User: The target is an Arm DNA-binding domain-containing protein from an unclassified Chryseobacterium.

Target sequence: MEINKLNILFVISKSRINKVGLAPLFCRITYQDERKQFAIGLFINPSHWQNTKQKAHPPNEHNKFINSQLSLIKNEINQAFLFLQLQKTDFDTEKIYKQYKGETQNEDKDINGCIQLP

Starting minibinder: SSARAGFKDPRAYYMLLMVFSIARERGRDIRSRALRRLARRFLRENGFDVSDEQLDLVARVVEREAQ

This is the structural model for those sequences.
């Protein structure tokens, strides 16, 4: 793997399968031999996760939604990575994660634009 | 699906759909009070309050679909 290449991988946690039978999805970014893994707020039937293809299958309604969300997250992380590459400073996986979070969570659109209050 | 229209946030709808779909795959009674309680708890842990009406809407979707 090229040392200056960002690697984005989605991972389920079979050890954290909940009582309803769903496993949480995580995102793992790797850059310059450093890894950062974080929860992405998505859950999947573990028997539907195709790790090699990095996709949920079969393409039923909820798995299609999961796949669209994974694609969006990957795009957002790549955007954060491109922004940091344009800077003249060094950065690591933690800075990539913080940039991604700043770009998505400072917009904080959980509910109807009421950002800090329910 | 018209059931999705009963949800302001699509994440809540798809989370419920997954809960009931996996329960059906495993032969559980998707109308049971126990599953309904677990589904509501899971949604609440993830920031969503769901009504009995919303639970019924999604349960009907899963019952009608040959999944």
């Amino acid at each position: 793997m090229e040392i200056n290449k960002l690697n984005i991988l989605f991972v389920i946690s079979k050890s954290r399968i909940n009582k309803v039978g769903l496993a949480p999805l995580f995102c793992r970014i790797t850059y310059q031999d450093e890894r950062k893994q974080f929860a992405i707020g998505l859950f999947i039937n573990p028997s539907h996760w195709q790790n090699t293809k990095q996709k949920a299958h079969p393409p039923n309604e909820h798995n299609k939604f999961i796949n669209s969300q994974l694609s969006l997250i990957k795009n957002e992380i790549n955007q954060a990575f491109l922004f940091l590459q344009l800077q003249k400073t060094d950065f690591d996986t933690e800075k990539i994660y913080k940039q991604y979070k700043g770009e998505t969570q400072n917009e904080d659109k959980d509910i109807n634009g009421c950002i800090q209050l329910p | 699906s018209s059931a999705r229209a009963g949800f302001k946030d699509p994440r809540a709808y798809y989370m419920l759909l997954m809960v009931f779909s996996i329960a059906r795959e495993r032969g559980r009674d998707i109308r049971s009070r126990a599953l309904r309680r677990l589904a509501r708890r899971f949604l609440r842990e993830n920031g969503f309050d769901v009504s009995d009406e919303q639970l019924d809407l999604v349960a009907r979707v899963v019952e009608r679909e040959a999944q």

Every structure and binding outcome here comes from computation rather than experiment. What does the first step, L38Y in the binder, do?

Advisor: L38Y is expected to reduce affinity sharply. L38, on the binder's third helix, rests against target K19, whereas the tyrosine variant has no reliably predicted binding mode. The ring may be too bulky beside this target loop.

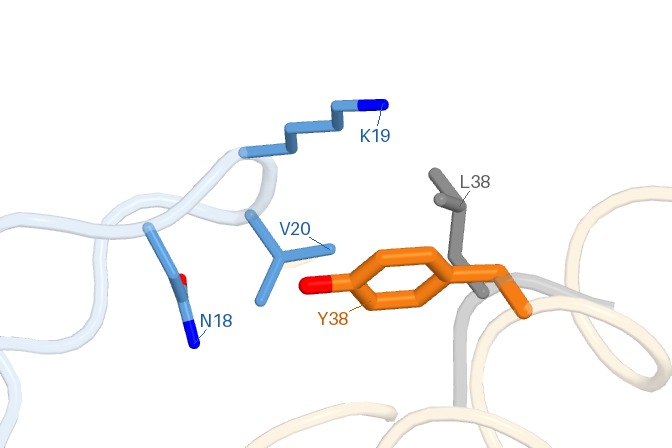
L38Y near target N18, K19 and V20, with the old side chain gray, the new one orange and target residues blue. Dashes in these pictures mark polar contacts in a single prediction; the text follows the consensus of the predictions, so the two can differ.

User: What about Y14K?

Advisor: Y14K comes out far behind in the prediction. Y14, on the binder's second helix, lies against target E61, H62 and F65, all helical residues. With lysine the binder's placement becomes uncertain, suggesting that a possible charge pair with E61 cannot replace the ring's packing.

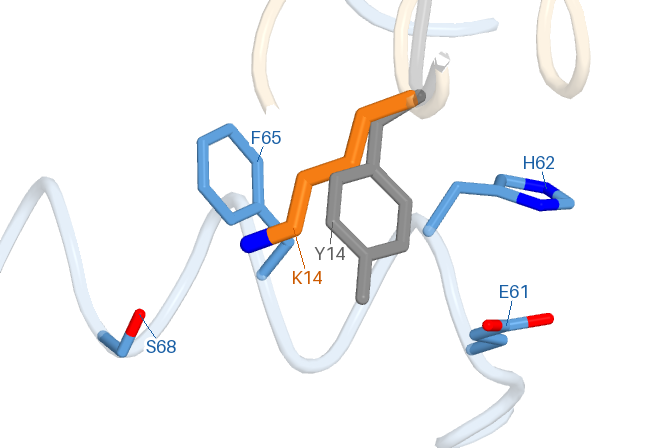
Y14K laid onto the parent's pose, with target E61, H62, F65 and S68.

User: And tryptophan there, Y14W?

Advisor: That is also a large predicted loss. Tyrosine's fit against target E61, H62 and F65 gives way to no dependable arrangement. Aromatic character alone seems insufficient, perhaps because the double ring needs too much room.

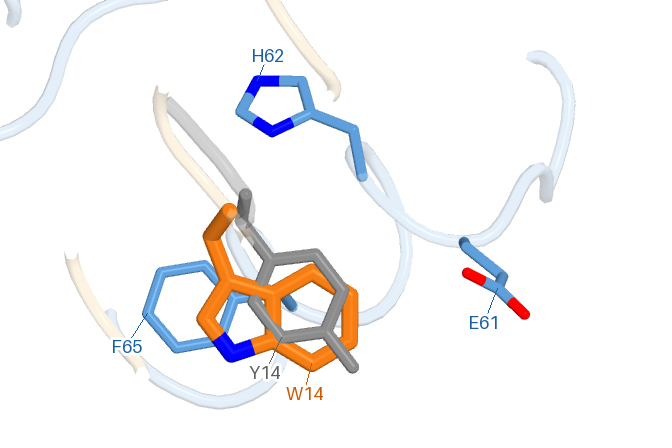
Y14W beside target E61, H62 and F65.

User: How does L17P fare?

Advisor: It underperforms badly in silico. Binder L17 touches target E61 and H62, but the proline variant cannot be placed with confidence. Proline lacks a backbone amide hydrogen and probably disrupts the second helix.

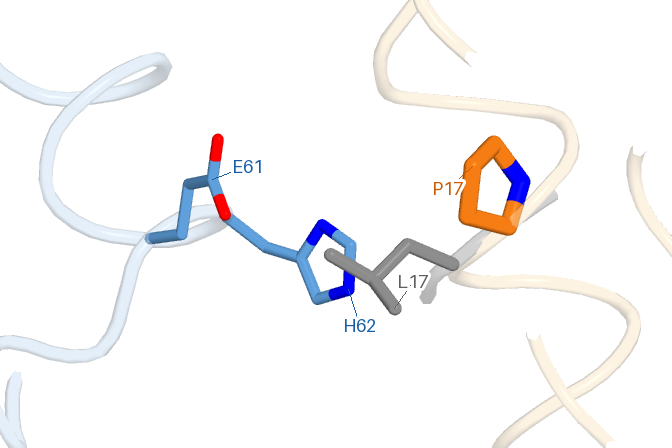
L17P with target E61 and H62.

User: What happens with I22H?

Advisor: I22H is expected to enhance affinity and becomes part of the parent sequence. Isoleucine, on the second helix, contacts target G21 and N45. Histidine keeps both, reaches target L22, and hydrogen-bonds to N45 and the backbone of G21. Binder M18 also picks up target I44. A ring that both packs and forms hydrogen bonds seems well suited to these partly polar loops.

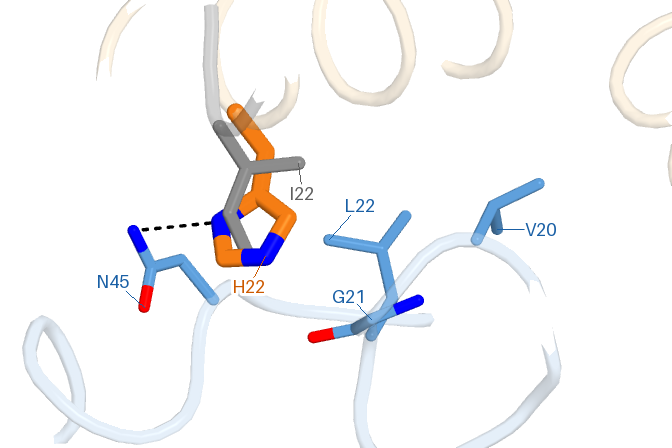
I22H among target V20, G21, L22 and N45.

User: On that new parent sequence, what does Y13H do?

Advisor: It is computed to be unfavorable. Y13, on the second helix, leans on target E61 and hydrogen-bonds to it, while histidine hardly reaches it. Nearby, binder P10 gains target F65, binder Y14 trades target E61 for L42 and a hydrogen bond to the F43 backbone, and binder M18 loses F43. The new contacts apparently fail to compensate.

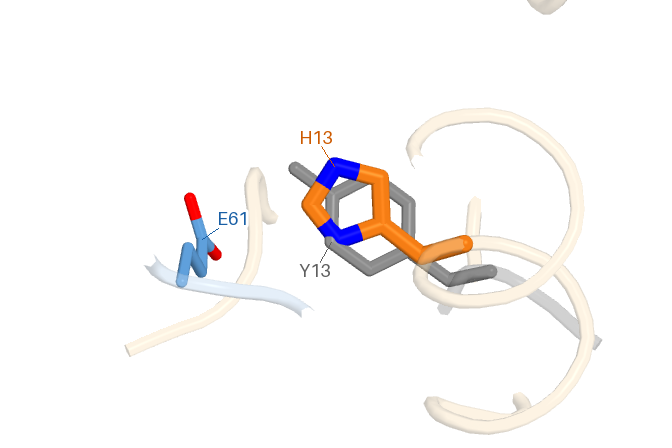
Y13H next to target E61.

User: What about the mutation R11K?

Advisor: R11K brings a large predicted loss. In the parent sequence, this second-helix arginine sits against target F65. Lysine does too, but the binder shifts on the target. Charge and contact both survive, so neither explains the drop.

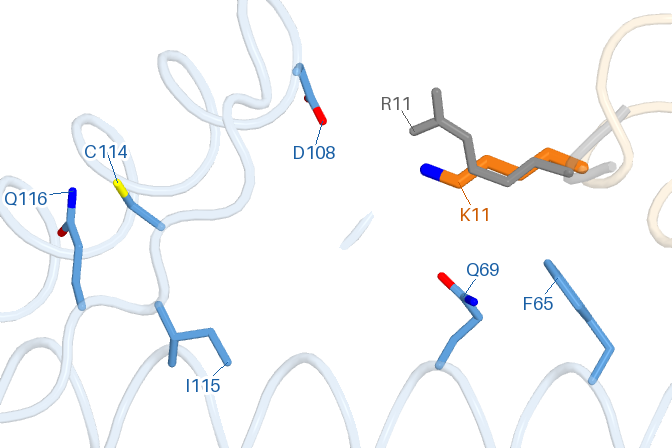
R11K with target F65, Q69, D108, C114, I115 and Q116.

User: And L17I?

Advisor: Predicted affinity is about unchanged, so the parent sequence keeps leucine. Isoleucine retains target H62 but lets go of E61. Binder Y13 also loses its hold on E61 and binder M18 loses target I44, while binder P10 gains target F65. This rearrangement appears tolerable.

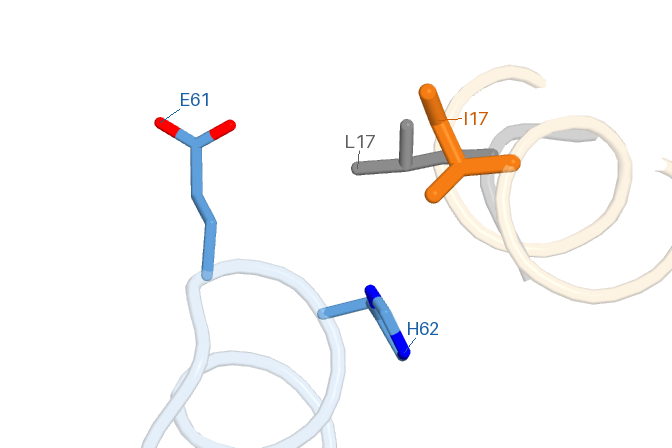
L17I beside target E61 and H62.

User: How does Y14H compare?

Advisor: It comes out roughly level in the prediction and is not kept. Histidine still meets target E61 and F65 but misses H62, and binder M18 loses target F43. A smaller flat ring seems to supply enough packing.

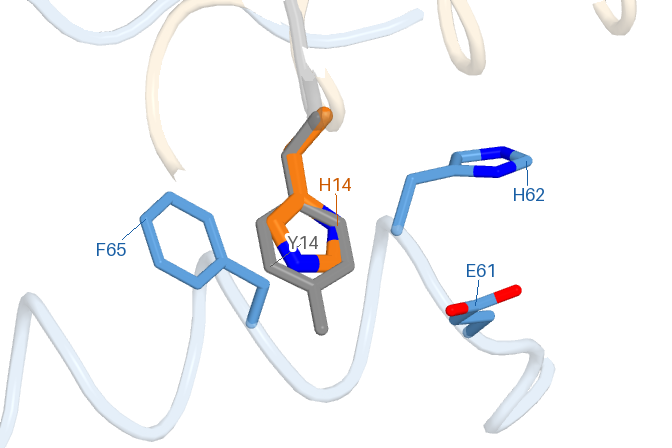
Y14H near target E61, H62 and F65.

User: What does the V62A step do?

Advisor: V62A outperforms the parent sequence in silico and is carried forward. At this position on the binder's fourth helix, neither valine nor alanine makes lasting contact with the target, so contacts do not explain the result. Alanine's helix-forming tendency might help indirectly.

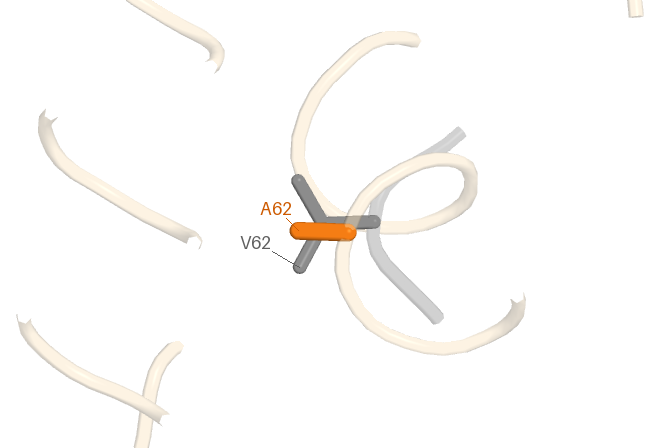
V62A, with no target residue close enough to be drawn.

User: What about E25M?

Advisor: E25M is computed to be strongly unfavorable. E25, on the second helix, hydrogen-bonds to target N45 and H48, while methionine only grazes H48. Binder R11 gains hydrogen bonds to the backbone of target I40 and G41, and binder F42 reaches target N18, but these apparently cannot replace the carboxylate's bonds.

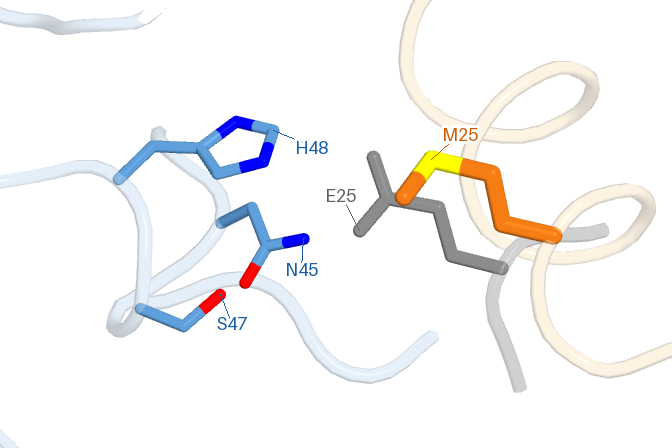
E25M with target N45, S47 and H48.

User: And Y14F?

Advisor: Y14F is essentially neutral in silico, and tyrosine stays. Phenylalanine covers the same target residues, E61, H62 and F65, so the hydroxyl looks dispensable. Together with the lysine, tryptophan and histidine results, this points to a preference for a single aromatic ring.

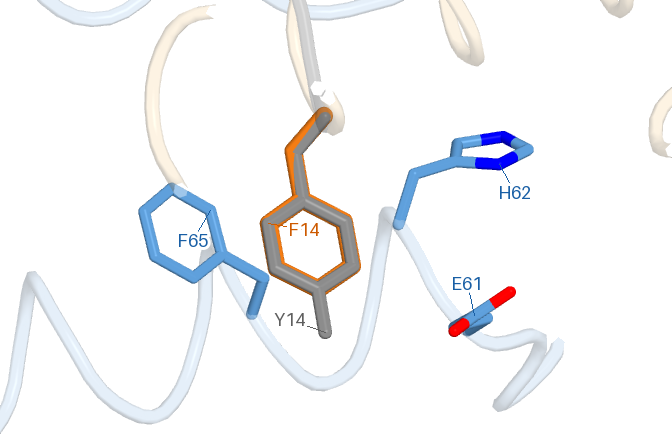
Y14F alongside target E61, H62 and F65.

User: What is the prediction for Y13P?

Advisor: It comes out far behind. Tyrosine's packing and hydrogen bond with target E61 disappear, and no convincing complex emerges. Proline probably distorts the second helix as well as removing the ring.

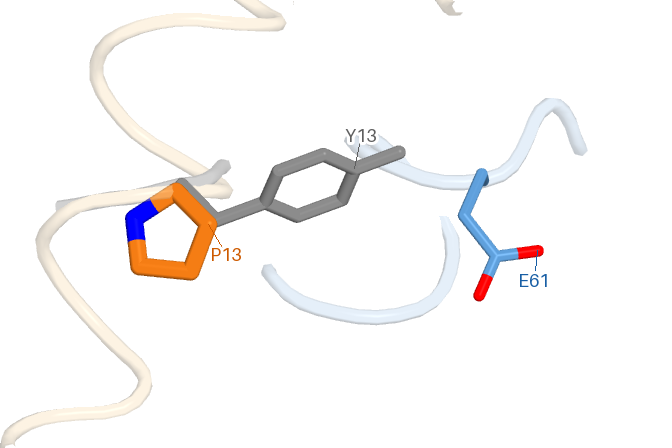
Y13P near target E61.

User: How about F42Q?

Advisor: F42Q is expected to reduce affinity greatly. F42, on the third helix, nestles against target V20, L22 and F43. Glutamine hydrogen-bonds to target N18 but keeps only V20 from that group. A polar amide is probably poor cover for this hydrophobic patch.

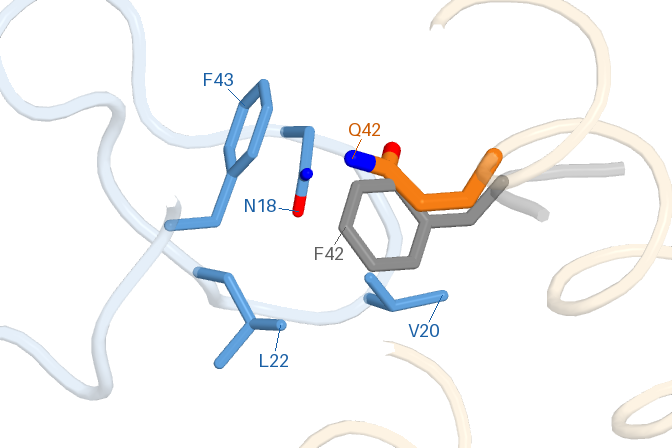
F42Q among target N18, V20, L22 and F43.

User: What does L38E do?

Advisor: It makes little predicted difference and is not adopted. Leucine rests on target K19, whereas glutamate only brushes K19 and V20, with no salt bridge despite lysine's opposite charge. Leucine's contact therefore seems to contribute little.

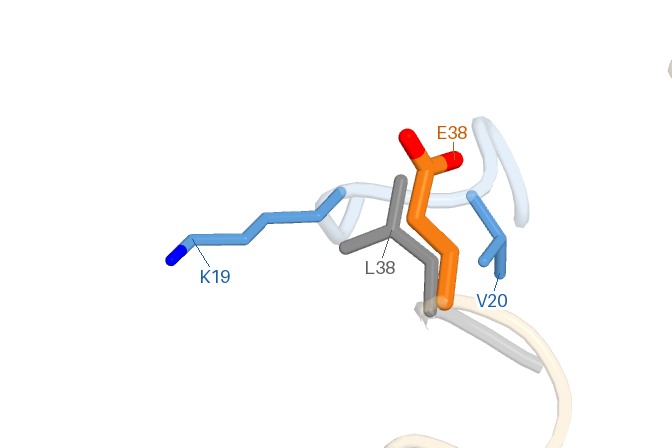
L38E beside target K19 and V20.

User: And its neighbor, with A39Y?

Advisor: A39Y underperforms by a wide margin in silico. Alanine, on the third helix, just skims target V20. Tyrosine presses against it, as binder L38 now does, and binder E45 forms a salt bridge with target K19. However, binder Y13, H22 and F42 lose their packing against target E61, N45 and L22, respectively. The added bulk may pry the binder away from more useful contacts.

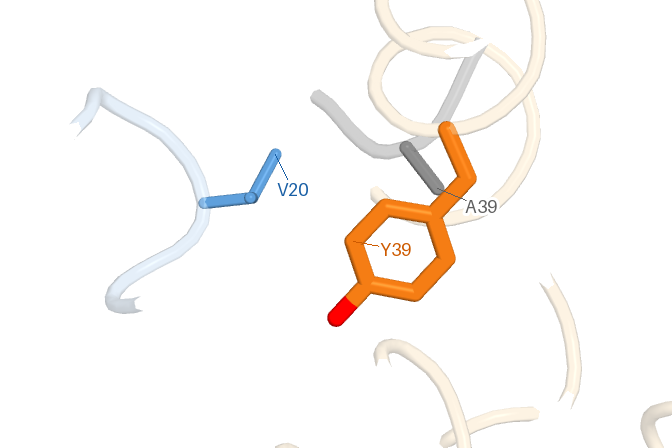
A39Y next to target V20.

User: How does L38F turn out?

Advisor: It is a steep predicted loss. Leucine's contact with target K19 gives way to an uncertain placement of the whole binder. Since tyrosine behaves similarly and glutamate is tolerated, a bulky ring is the likely problem.

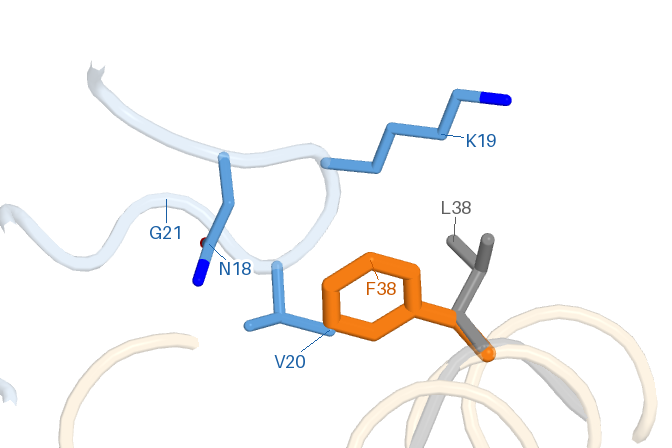
L38F laid onto the parent's pose, with target N18, K19, V20 and G21.

User: What about M18R?

Advisor: M18R is computed to be highly unfavorable. From the second helix, methionine reaches among target L22, F43, I44, H62 and I66. Arginine yields no trustworthy binding mode, plausibly because burying a large charged group in this mostly hydrophobic site is costly.

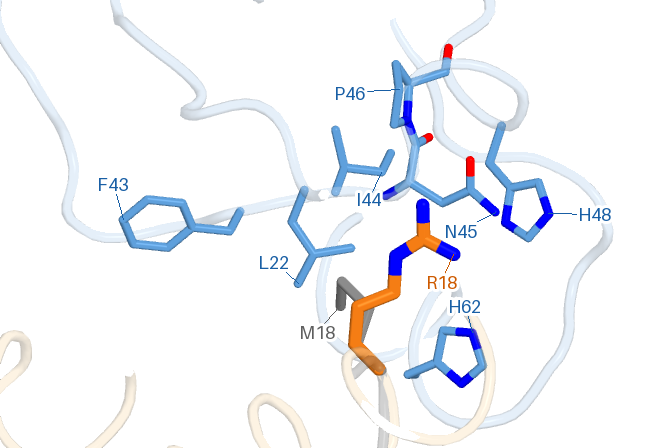
M18R laid onto the parent's pose, with target L22, F43, I44, N45, P46, H48 and H62.

User: And M18G?

Advisor: M18G comes out ahead in the prediction and is kept. Of methionine's partners, glycine retains only a faint touch on target L22 and H62, and binder R11 loses target F65. These lost contacts do not explain the gain. Removing the side chain may let the helix settle more comfortably against the target.

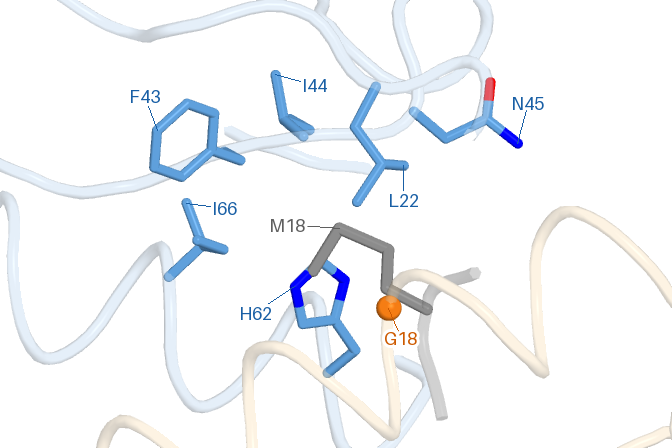
M18G with target L22, F43, I44, N45, H62 and I66.

User: Which design is best overall?

Advisor: The one carrying I22H, V62A and M18G, which comes out far ahead of the start and has a confidently predicted interface.

Final sequence: SSARAGFKDPRAYYMLLGVFSHARERGRDIRSRALRRLARRFLRENGFDVSDEQLDLVARVAEREAQ

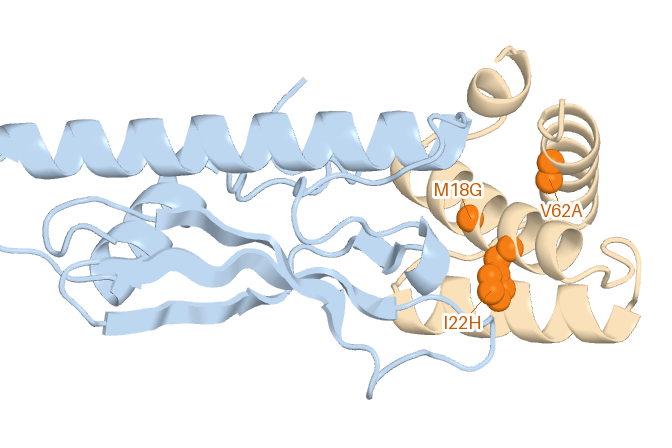
The whole final complex, with the target pale blue, the binder pale orange and side chains that differ from the start as orange spheres.

User: What does this target want from a binder?

Advisor: The predictions favor an interface carried by the binder's second and third helices. Facing the target's helical E61, H62 and F65, they favor binder Y13, a single aromatic ring at 14, and leucine or isoleucine at 17. Around target G21, N45 and H48, they favor hydrogen-bonding side chains, namely binder H22 and E25. The hydrophobic patch of target V20, L22 and F43 suits binder F42. In the final model, binder V19 also meets target V20, and binder M15 and N46 meet target F43.

Small residues are preferred at binder positions 18, 39 and, away from the interface, 62, so more contact does not always mean better predicted binding. The predictions argue against proline in the second helix, lysine at 11, histidine at 13, lysine or tryptophan at 14, arginine at 18, methionine at 25, aromatic bulk at 38 or 39, and glutamine at 42.